# A minibinder against a rhodanese domain-containing protein

The binder covers a surface formed by two helical stretches and their adjoining loops on the target, a rhodanese domain-containing protein from Bacillota. Methionines and phenylalanines make a hydrophobic patch there, bordered by polar and acidic side chains.

Target sequence: MSNTTNRLNYLQAVIDSQLSPTDIMMAESQHPGKFFHVDVRIAPSKMKGQKVIGALEIPLNELPTRLDELPKDKTIIVSTWGATCSLAKSASIILIQAGFDVLELSGGVALWQEFEFPTEDSTYL

Starting binder, 83 residues: MEKKLKKILKKLGQVKPKDSKKLQKFYDMALEMLEILENSDVDEAGRKRSVKLIAKILLKALKKRFPNDKEVRKIMKELEKLQ

In silico complex, binder last:
């Protein structure tokens, strides 16, 4: 397989595996209840600060043992710190292998906050 | 309601061009959301909710980051009418 073909496959997979904050907000506005947000950051709540509003906090290291808490009939939106953090990709692999429909929040909580989109305090101890 | 939001965004884009990177980001964000709506096939109720959502988000961001800018406050007053 050529380097060009491999790059095209990678780029298409990125497009298919993520949604931007604006896409999520608009899709949720148009189809309420479509998404279920999971925050997979590994840190105390004080360090996480804010999370996407309504997100269930399941740190990545706990995710394999807490899959029963997740709805199978919604698209799971996985959030992490920001664009350079791979925790959400690791979480997505676990979720895909477990049969969930999953997408990554592009740009993580950082971009969501930069747009002033709805958040709430992290409370996971 | 989409036409009113579009007019408001045109005014926002003209308020102090290059005022700040943050104002440009909010403008681009709101424009992107409006374009998503314009290309969607949602019903009238969904369109109304979406316009109110875009206005609410933009209003919140402008109030937080530009609370004392005279020209932006005029835009904020117009956004409030879409609520």
């Amino acid at each position: 397989m050529s380097n060009t073909t491999n790059r095209l496959n990678y780029l298409q997979a990125v497009i298919d595996s993520q949604l931007s904050p604006t896409d999520i907000m608009m899709a949720e506005s148009q189809h309420p209840g479509k998404f279920f947000h999971v925050d997979v950051r590994i840190a105390p709540s004080k360090m996480k600060g804010q999370k996407v509003i309504g997100a269930l906090e399941i740190p990545l290291n706990e995710l394999p043992t807490r899959l029963d808490e997740l709805p199978k009939d919604k698209t799971i939106i996985v959030s992490t710190w920001g664009a350079t953090c791979s925790l959400a990709k690791s979480a997505s692999i676990i979720l895909i292998q477990a049969g969930f429909d999953v997408l990554e929040l592009s740009g993580g909580v950082a971009l969501w906050q930069e747009f002033e989109f709805p958040t709430e305090d992290s409370t996971y101890l | 309601m989409e036409k009113k939001l579009k007019k408001i965004l045109k005014k926002l884009g003209q308020v102090k061009p290059k005022d700040s990177k943050k104002l440009q980001k909010f403008y681009d964000m709101a424009l992107e959301m409006l374009e998503i709506l314009e290309n969607s096939d949602v019903d009238e109720a969904g369109r109304k909710r979406s316009v109110k959502l875009i206005a609410k988000i933009l209003l919140k961001a402008l109030k937080k980051r530009f609370p004392n800018d005279k020209e932006v406050r005029k835009i904020m007053k117009e956004l409030e009418k879409l609520q």

All structures and effects described here are computed predictions, and real binding may differ.

The binder presents its second and third helices. Its Met29, Met33, Ile36, Leu53, Ile54 and Ile57 cover the target's Met25, Met26, Phe115 and Phe117. At one edge, binder Arg49 and Ser50 hydrogen-bond to target Ser29; at the other, binder Lys25 pairs with target Glu114, and binder Lys64 and Arg65 with target Glu116.

Each round makes substitutions in the working design, the best binder so far, and is compared with it. Substitutions carry forward only when the modelled interface improves.

## The target's methionines and their polar rim

Round 1 tries Ile54→Tyr, and the modelled interface deteriorates sharply. The isoleucine, on helix 3, rests against target Met26. With tyrosine the binder cannot be placed reliably, which suggests that a large ring with a polar tip does not fit here.

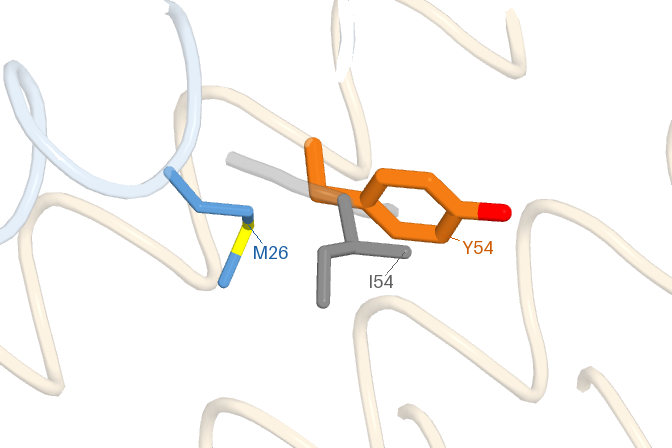
Ile54→Tyr beside target Met26, with the old side chain in gray, the new one in orange and the target in blue. Only one of the repeated predictions is pictured each time, with dashes for its possible hydrogen bonds; some don't hold up in repeat predictions, and the text doesn't count them.

In round 2, Lys22→Ala/Leu53→Phe is expected to hurt. Binder position 22 makes no steady contact either way. The phenylalanine keeps leucine's contact with target Met25 and reaches Ser29, but binder Arg49 and Ser50 lose their hydrogen bonds to that serine, possibly crowded out by the ring.

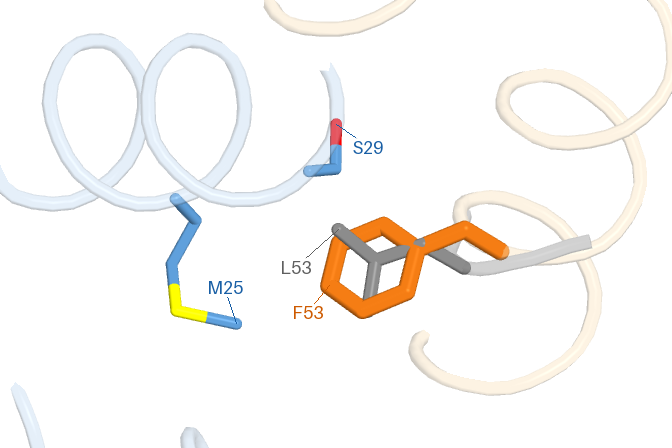
Leu53→Phe with target Met25 and Ser29.

With Leu53→Lys/Lys64→Val in round 3, the modelled interface deteriorates. The new lysine still meets target Met25, bringing a charge near a nonpolar side chain, while the valine touches target Glu116 without the former salt bridge. Binder Met33 also leaves target Phe117. Either substitution could be responsible.

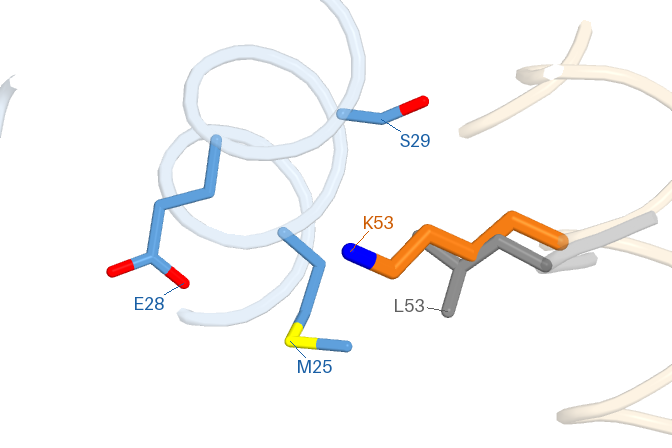
Leu53→Lys with target Met25, Glu28 and Ser29.

Round 4 brings Ile36→Lys/Arg49→Tyr, which is expected to hurt. The lysine stays against target Met26, hydrogen-bonds to Thr22 and forms a salt bridge with Asp23. The tyrosine lies against target Ser29, but the hydrogen bonds to that serine disappear, and binder Leu53 loses target Met25. The new polar pairings apparently cannot cover these losses.

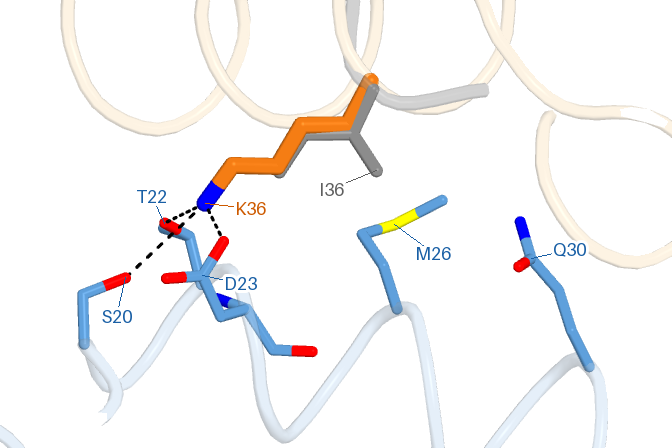
Ile36→Lys near target Thr22, Asp23 and Met26.

## Across the target from Phe117 to Gln30

Ile57→Val/Arg65→Ile, in round 5, leaves the modelled interface about the same. The shorter valine keeps target Phe117 but loses Met25, and the arginine's salt bridge to target Glu116 goes. Both contacts look dispensable, although new ones, such as binder Phe26 against target Phe115, may compensate.

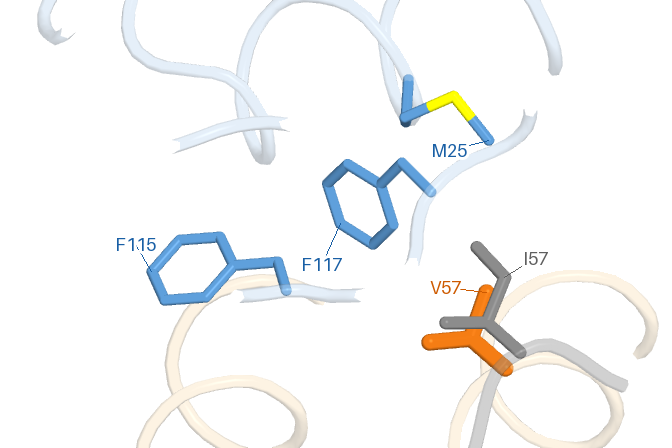
Ile57→Val with target Met25, Phe115 and Phe117.

In round 6, Met33→Lys/Ser50→Gly is expected to hurt badly, and no reliable bound arrangement emerges. The methionine spans target Thr22, Met26 and Phe117, so lysine would probably bury a charge. Glycine removes the hydroxyl that bonds to target Ser29 and may loosen helix 3. The two effects cannot be separated.

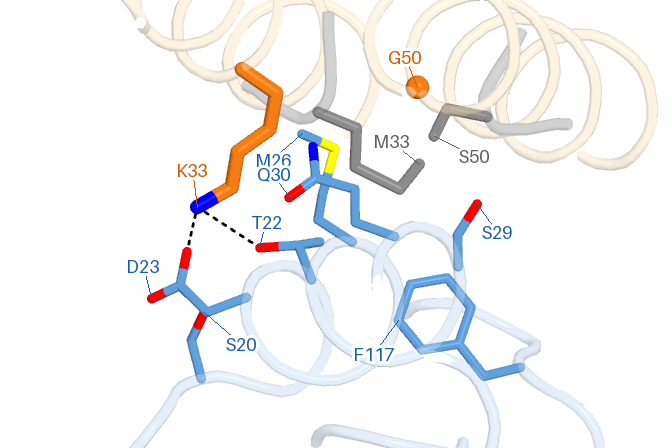
Met33→Lys/Ser50→Gly near target Thr22, Met26, Ser29 and Phe117.

Round 7 tests Leu37→Gln, which is expected to make little difference. The leucine, on helix 2, only grazes target Met26 and Gln30. Glutamine settles against that methionine, with no evident benefit.

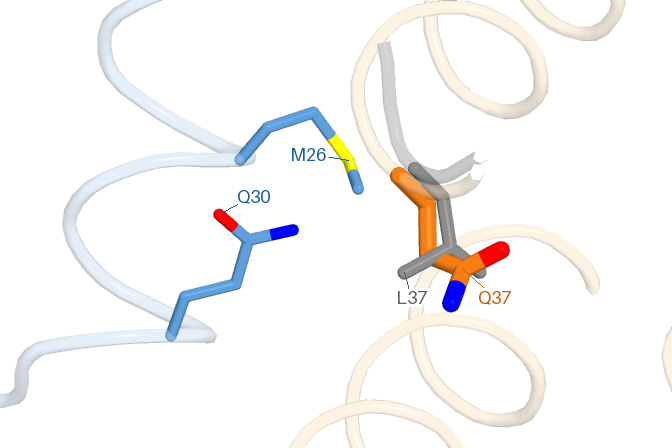
Leu37→Gln with target Met26 and Gln30.

Leu37→Tyr follows in round 8, and the modelled interface deteriorates. Tyrosine stays as peripheral as leucine. Binder Ser40 and Ser50 gain hydrogen bonds to target Gln30, but binder Met33 loses target Phe117, so the ring may favor the rim at the centre's expense.

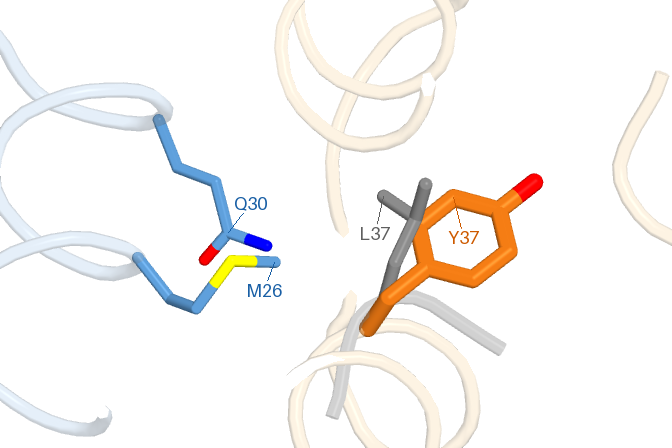
Leu37→Tyr with target Met26 and Gln30.

## The target's phenylalanines, Glu116 and Ser29

Round 9 introduces Phe26→His/Ile57→Ala, a pair expected to hurt. Histidine gives up the phenylalanine's contact with target Glu116 and merely brushes Glu114. Alanine keeps target Phe117 but not Met25. Binder Ala61 also parts from target Glu116, although binder Lys60 gains a hydrogen bond to its backbone.

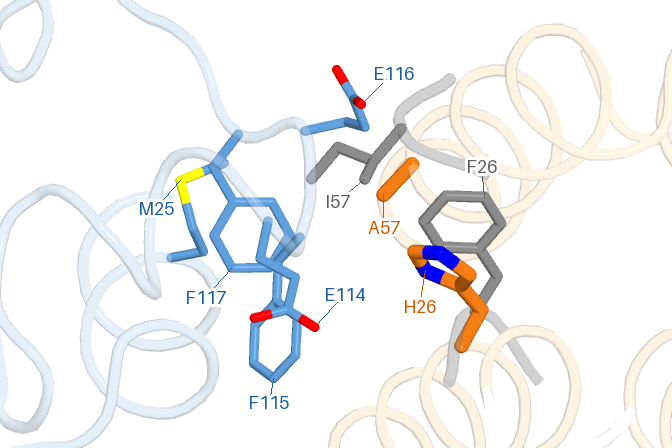
Phe26→His/Ile57→Ala with target Met25 and Glu114 through Phe117.

The modelled interface deteriorates under round 10's substitutions.

I need to fix this.

Ser50→His/Lys60→Glu is the pair in question. Histidine retains the hydrogen bond to target Ser29 and reaches Met26, while glutamate loses the lysine's faint contact with target Glu116. Binder Arg49 releases target Ser29, and binder Met33 loses target Phe117. Histidine's bulk or repulsion between the glutamates could explain the result.

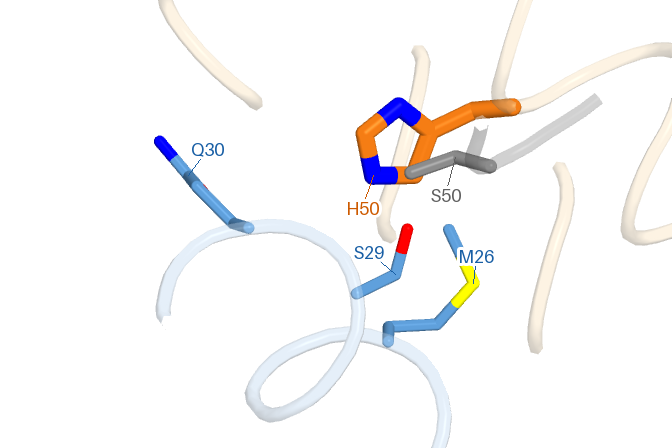
Ser50→His with target Met26, Ser29 and Gln30.

Lys60→Ile alone, in round 11, leaves the modelled interface essentially unchanged. Only the glancing contact with target Glu116 disappears, so this lysine seems to contribute little.

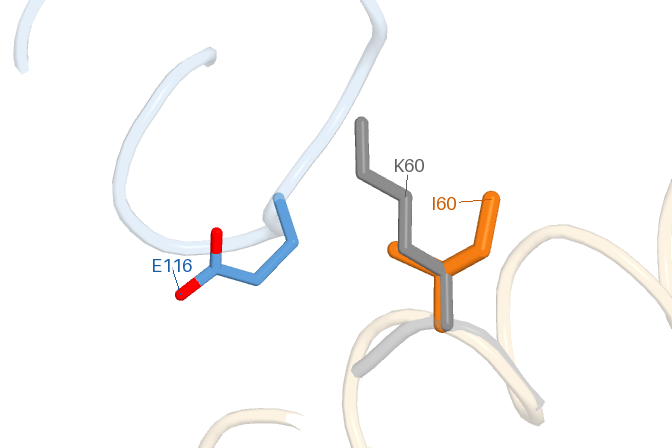
Lys60→Ile with target Glu116.

In round 12, Phe26→Met/Ile57→Ala is expected to hurt. As in round 9, binder position 26 loses target Glu116 and the alanine loses target Met25. Both rounds remove the phenylalanine and shorten the isoleucine together, so neither shows which loss matters.

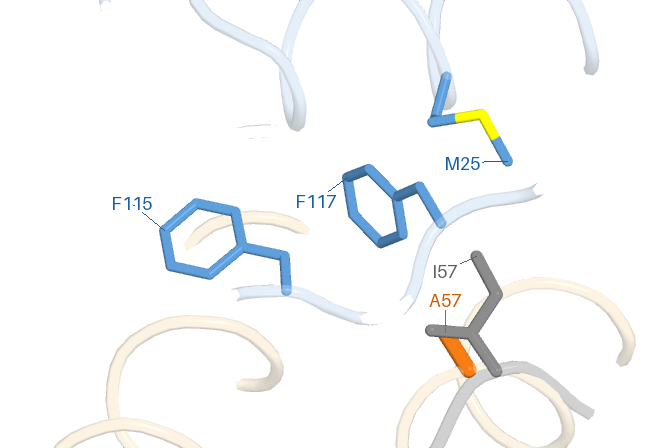
Ile57→Ala with target Met25, Phe115 and Phe117.

Round 13 makes the single substitution Met29→Phe, and the modelled interface deteriorates. Methionine touches both target Phe115 and Phe117, whereas the ring reaches only Phe115. Binder Ala61 and Lys64 also stop resting against target Glu116. A flexible chain may suit this site better than a rigid ring.

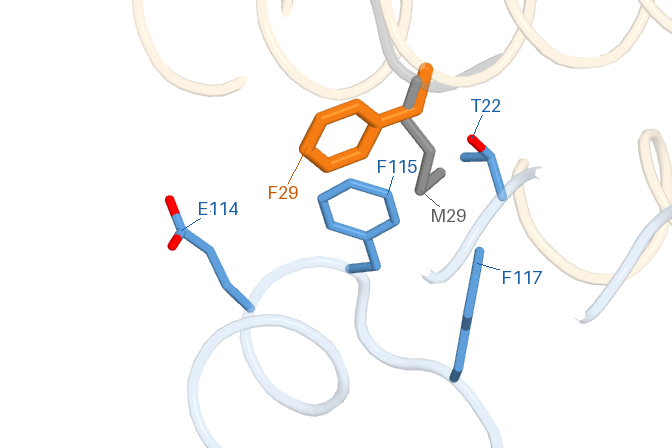
Met29→Phe with target Thr22, Glu114, Phe115 and Phe117.

Met29→Phe/Lys64→His, in round 14, is also expected to hurt. Here the ring reaches both target phenylalanines, so losing Phe117 cannot explain both outcomes. Histidine replaces the salt bridge to target Glu116 with a hydrogen bond, but its own effect is not isolated.

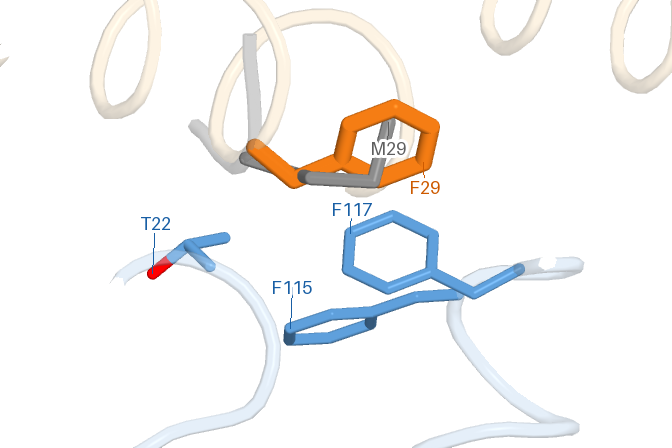
Met29→Phe with target Thr22, Phe115 and Phe117.

## The edge at target Gln30

Round 15 tries Gly46→Ala, and the modelled interface improves. Glycine makes no steady contact, whereas alanine lightly touches target Gln30, and binder Ser40 gains a hydrogen bond to that glutamine. The same bond appears in round 8 without a net benefit, so alanine may act mainly by steadying helix 3. It joins the working design.

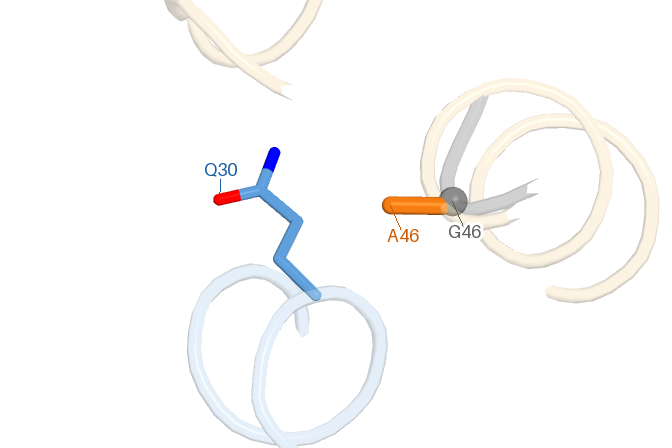
Gly46→Ala with target Gln30.

In round 16, Val42→Ile/Ala46→Gly is expected to hurt. Isoleucine, in the binder's loop, meets target Gln30 as valine does, while glycine loses alanine's light contact. Undoing the previous gain is the likely cause, though isoleucine may contribute.

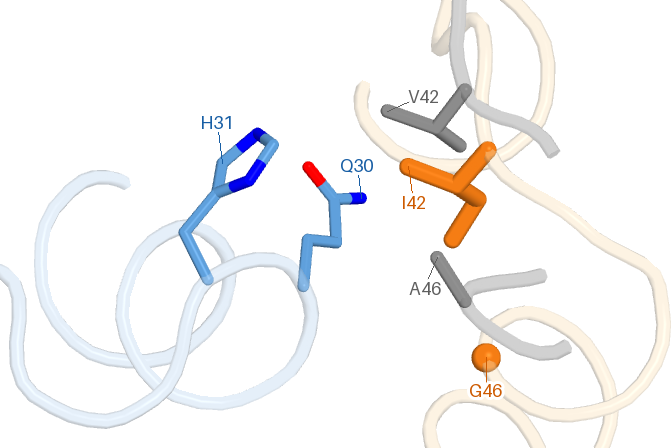
Val42→Ile/Ala46→Gly with target Gln30 and His31.

## The target's stretch from Glu114 to Pro118

With Ile57→Ser/Leu59→Ile in round 17, the modelled interface improves. The original isoleucine lies against target Phe117, whereas serine only skims it and Met25. Binder position 59 has no steady target contact before or after. Binder Lys60 gains a hydrogen bond to the backbone of target Glu116, but so it does in round 9, and the contacts do not clearly explain the gain. Both substitutions are kept.

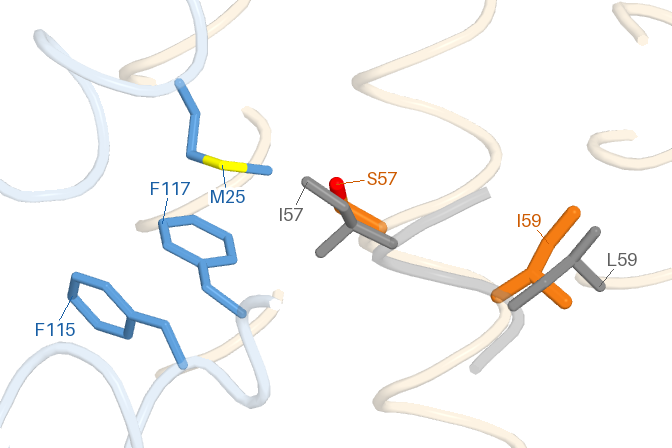
Ile57→Ser/Leu59→Ile with target Met25, Phe115 and Phe117.

Round 18 introduces Lys25→Leu/Lys60→Arg, which is expected to help. Leucine trades the salt bridge with target Glu114 for close packing and stays against Phe115. Arginine loses the backbone hydrogen bond and only brushes target Glu116 and Pro118. Binder Leu53 gains target Met26, while binder Lys64 loses its salt bridge. Better nonpolar packing may outweigh the lost polar contacts, though neither substitution is tested alone. Both carry forward.

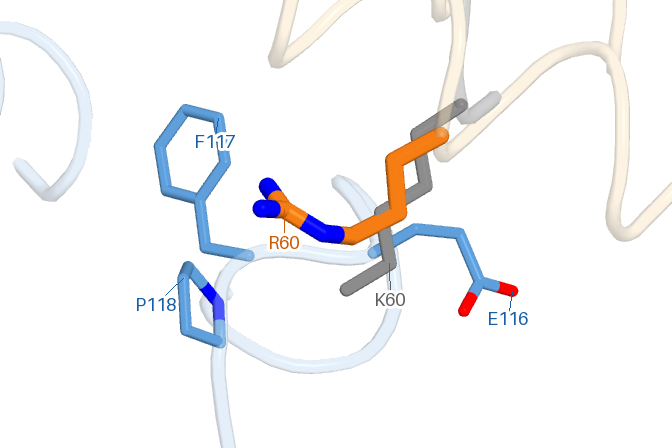
Lys60→Arg with target Glu116, Phe117 and Pro118.

## The whole interface

The best design carries Lys25→Leu/Gly46→Ala/Ile57→Ser/Leu59→Ile/Lys60→Arg. Its modelled interface improves greatly on the start and is predicted with confidence.

Final sequence: MEKKLKKILKKLGQVKPKDSKKLQLFYDMALEMLEILENSDVDEAARKRSVKLIAKSLIRALKKRFPNDKEVRKIMKELEKLQ

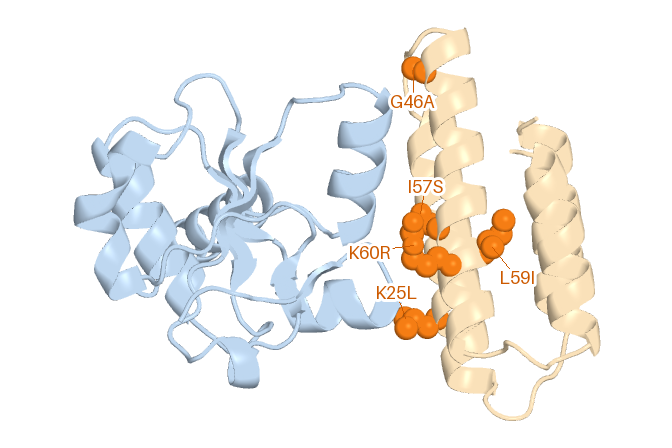
The final complex, with the target in pale blue, the binder in pale orange and side chains that differ from the start as orange spheres.

The predictions favor a nonpolar, nonaromatic centre: binder Met29 against target Phe115 and Phe117, Met33 bridging target Met26 and Phe117, and Ile36, Leu53 and Ile54 over the target's methionines. Designs placing an aromatic ring or lysine at these positions all fare worse, though only the rings at binder positions 29 and 54 are tested alone.

At one rim, they favor hydrogen bonds from binder Ser40, Arg49 and Ser50 to target Ser29 and Gln30, with alanine over glycine at binder position 46 and no tyrosine at 37. At the other, the favored design sets binder Leu25 against target Glu114 and Phe115, and binder Phe26, Ala61 and Lys64 against target Glu116, with binder Ser57 accepted alongside Ile59. Binder Lys22 pairs with target Glu114, but individual salt bridges appear replaceable. The predictions disfavor adding polar contacts at the cost of the central packing.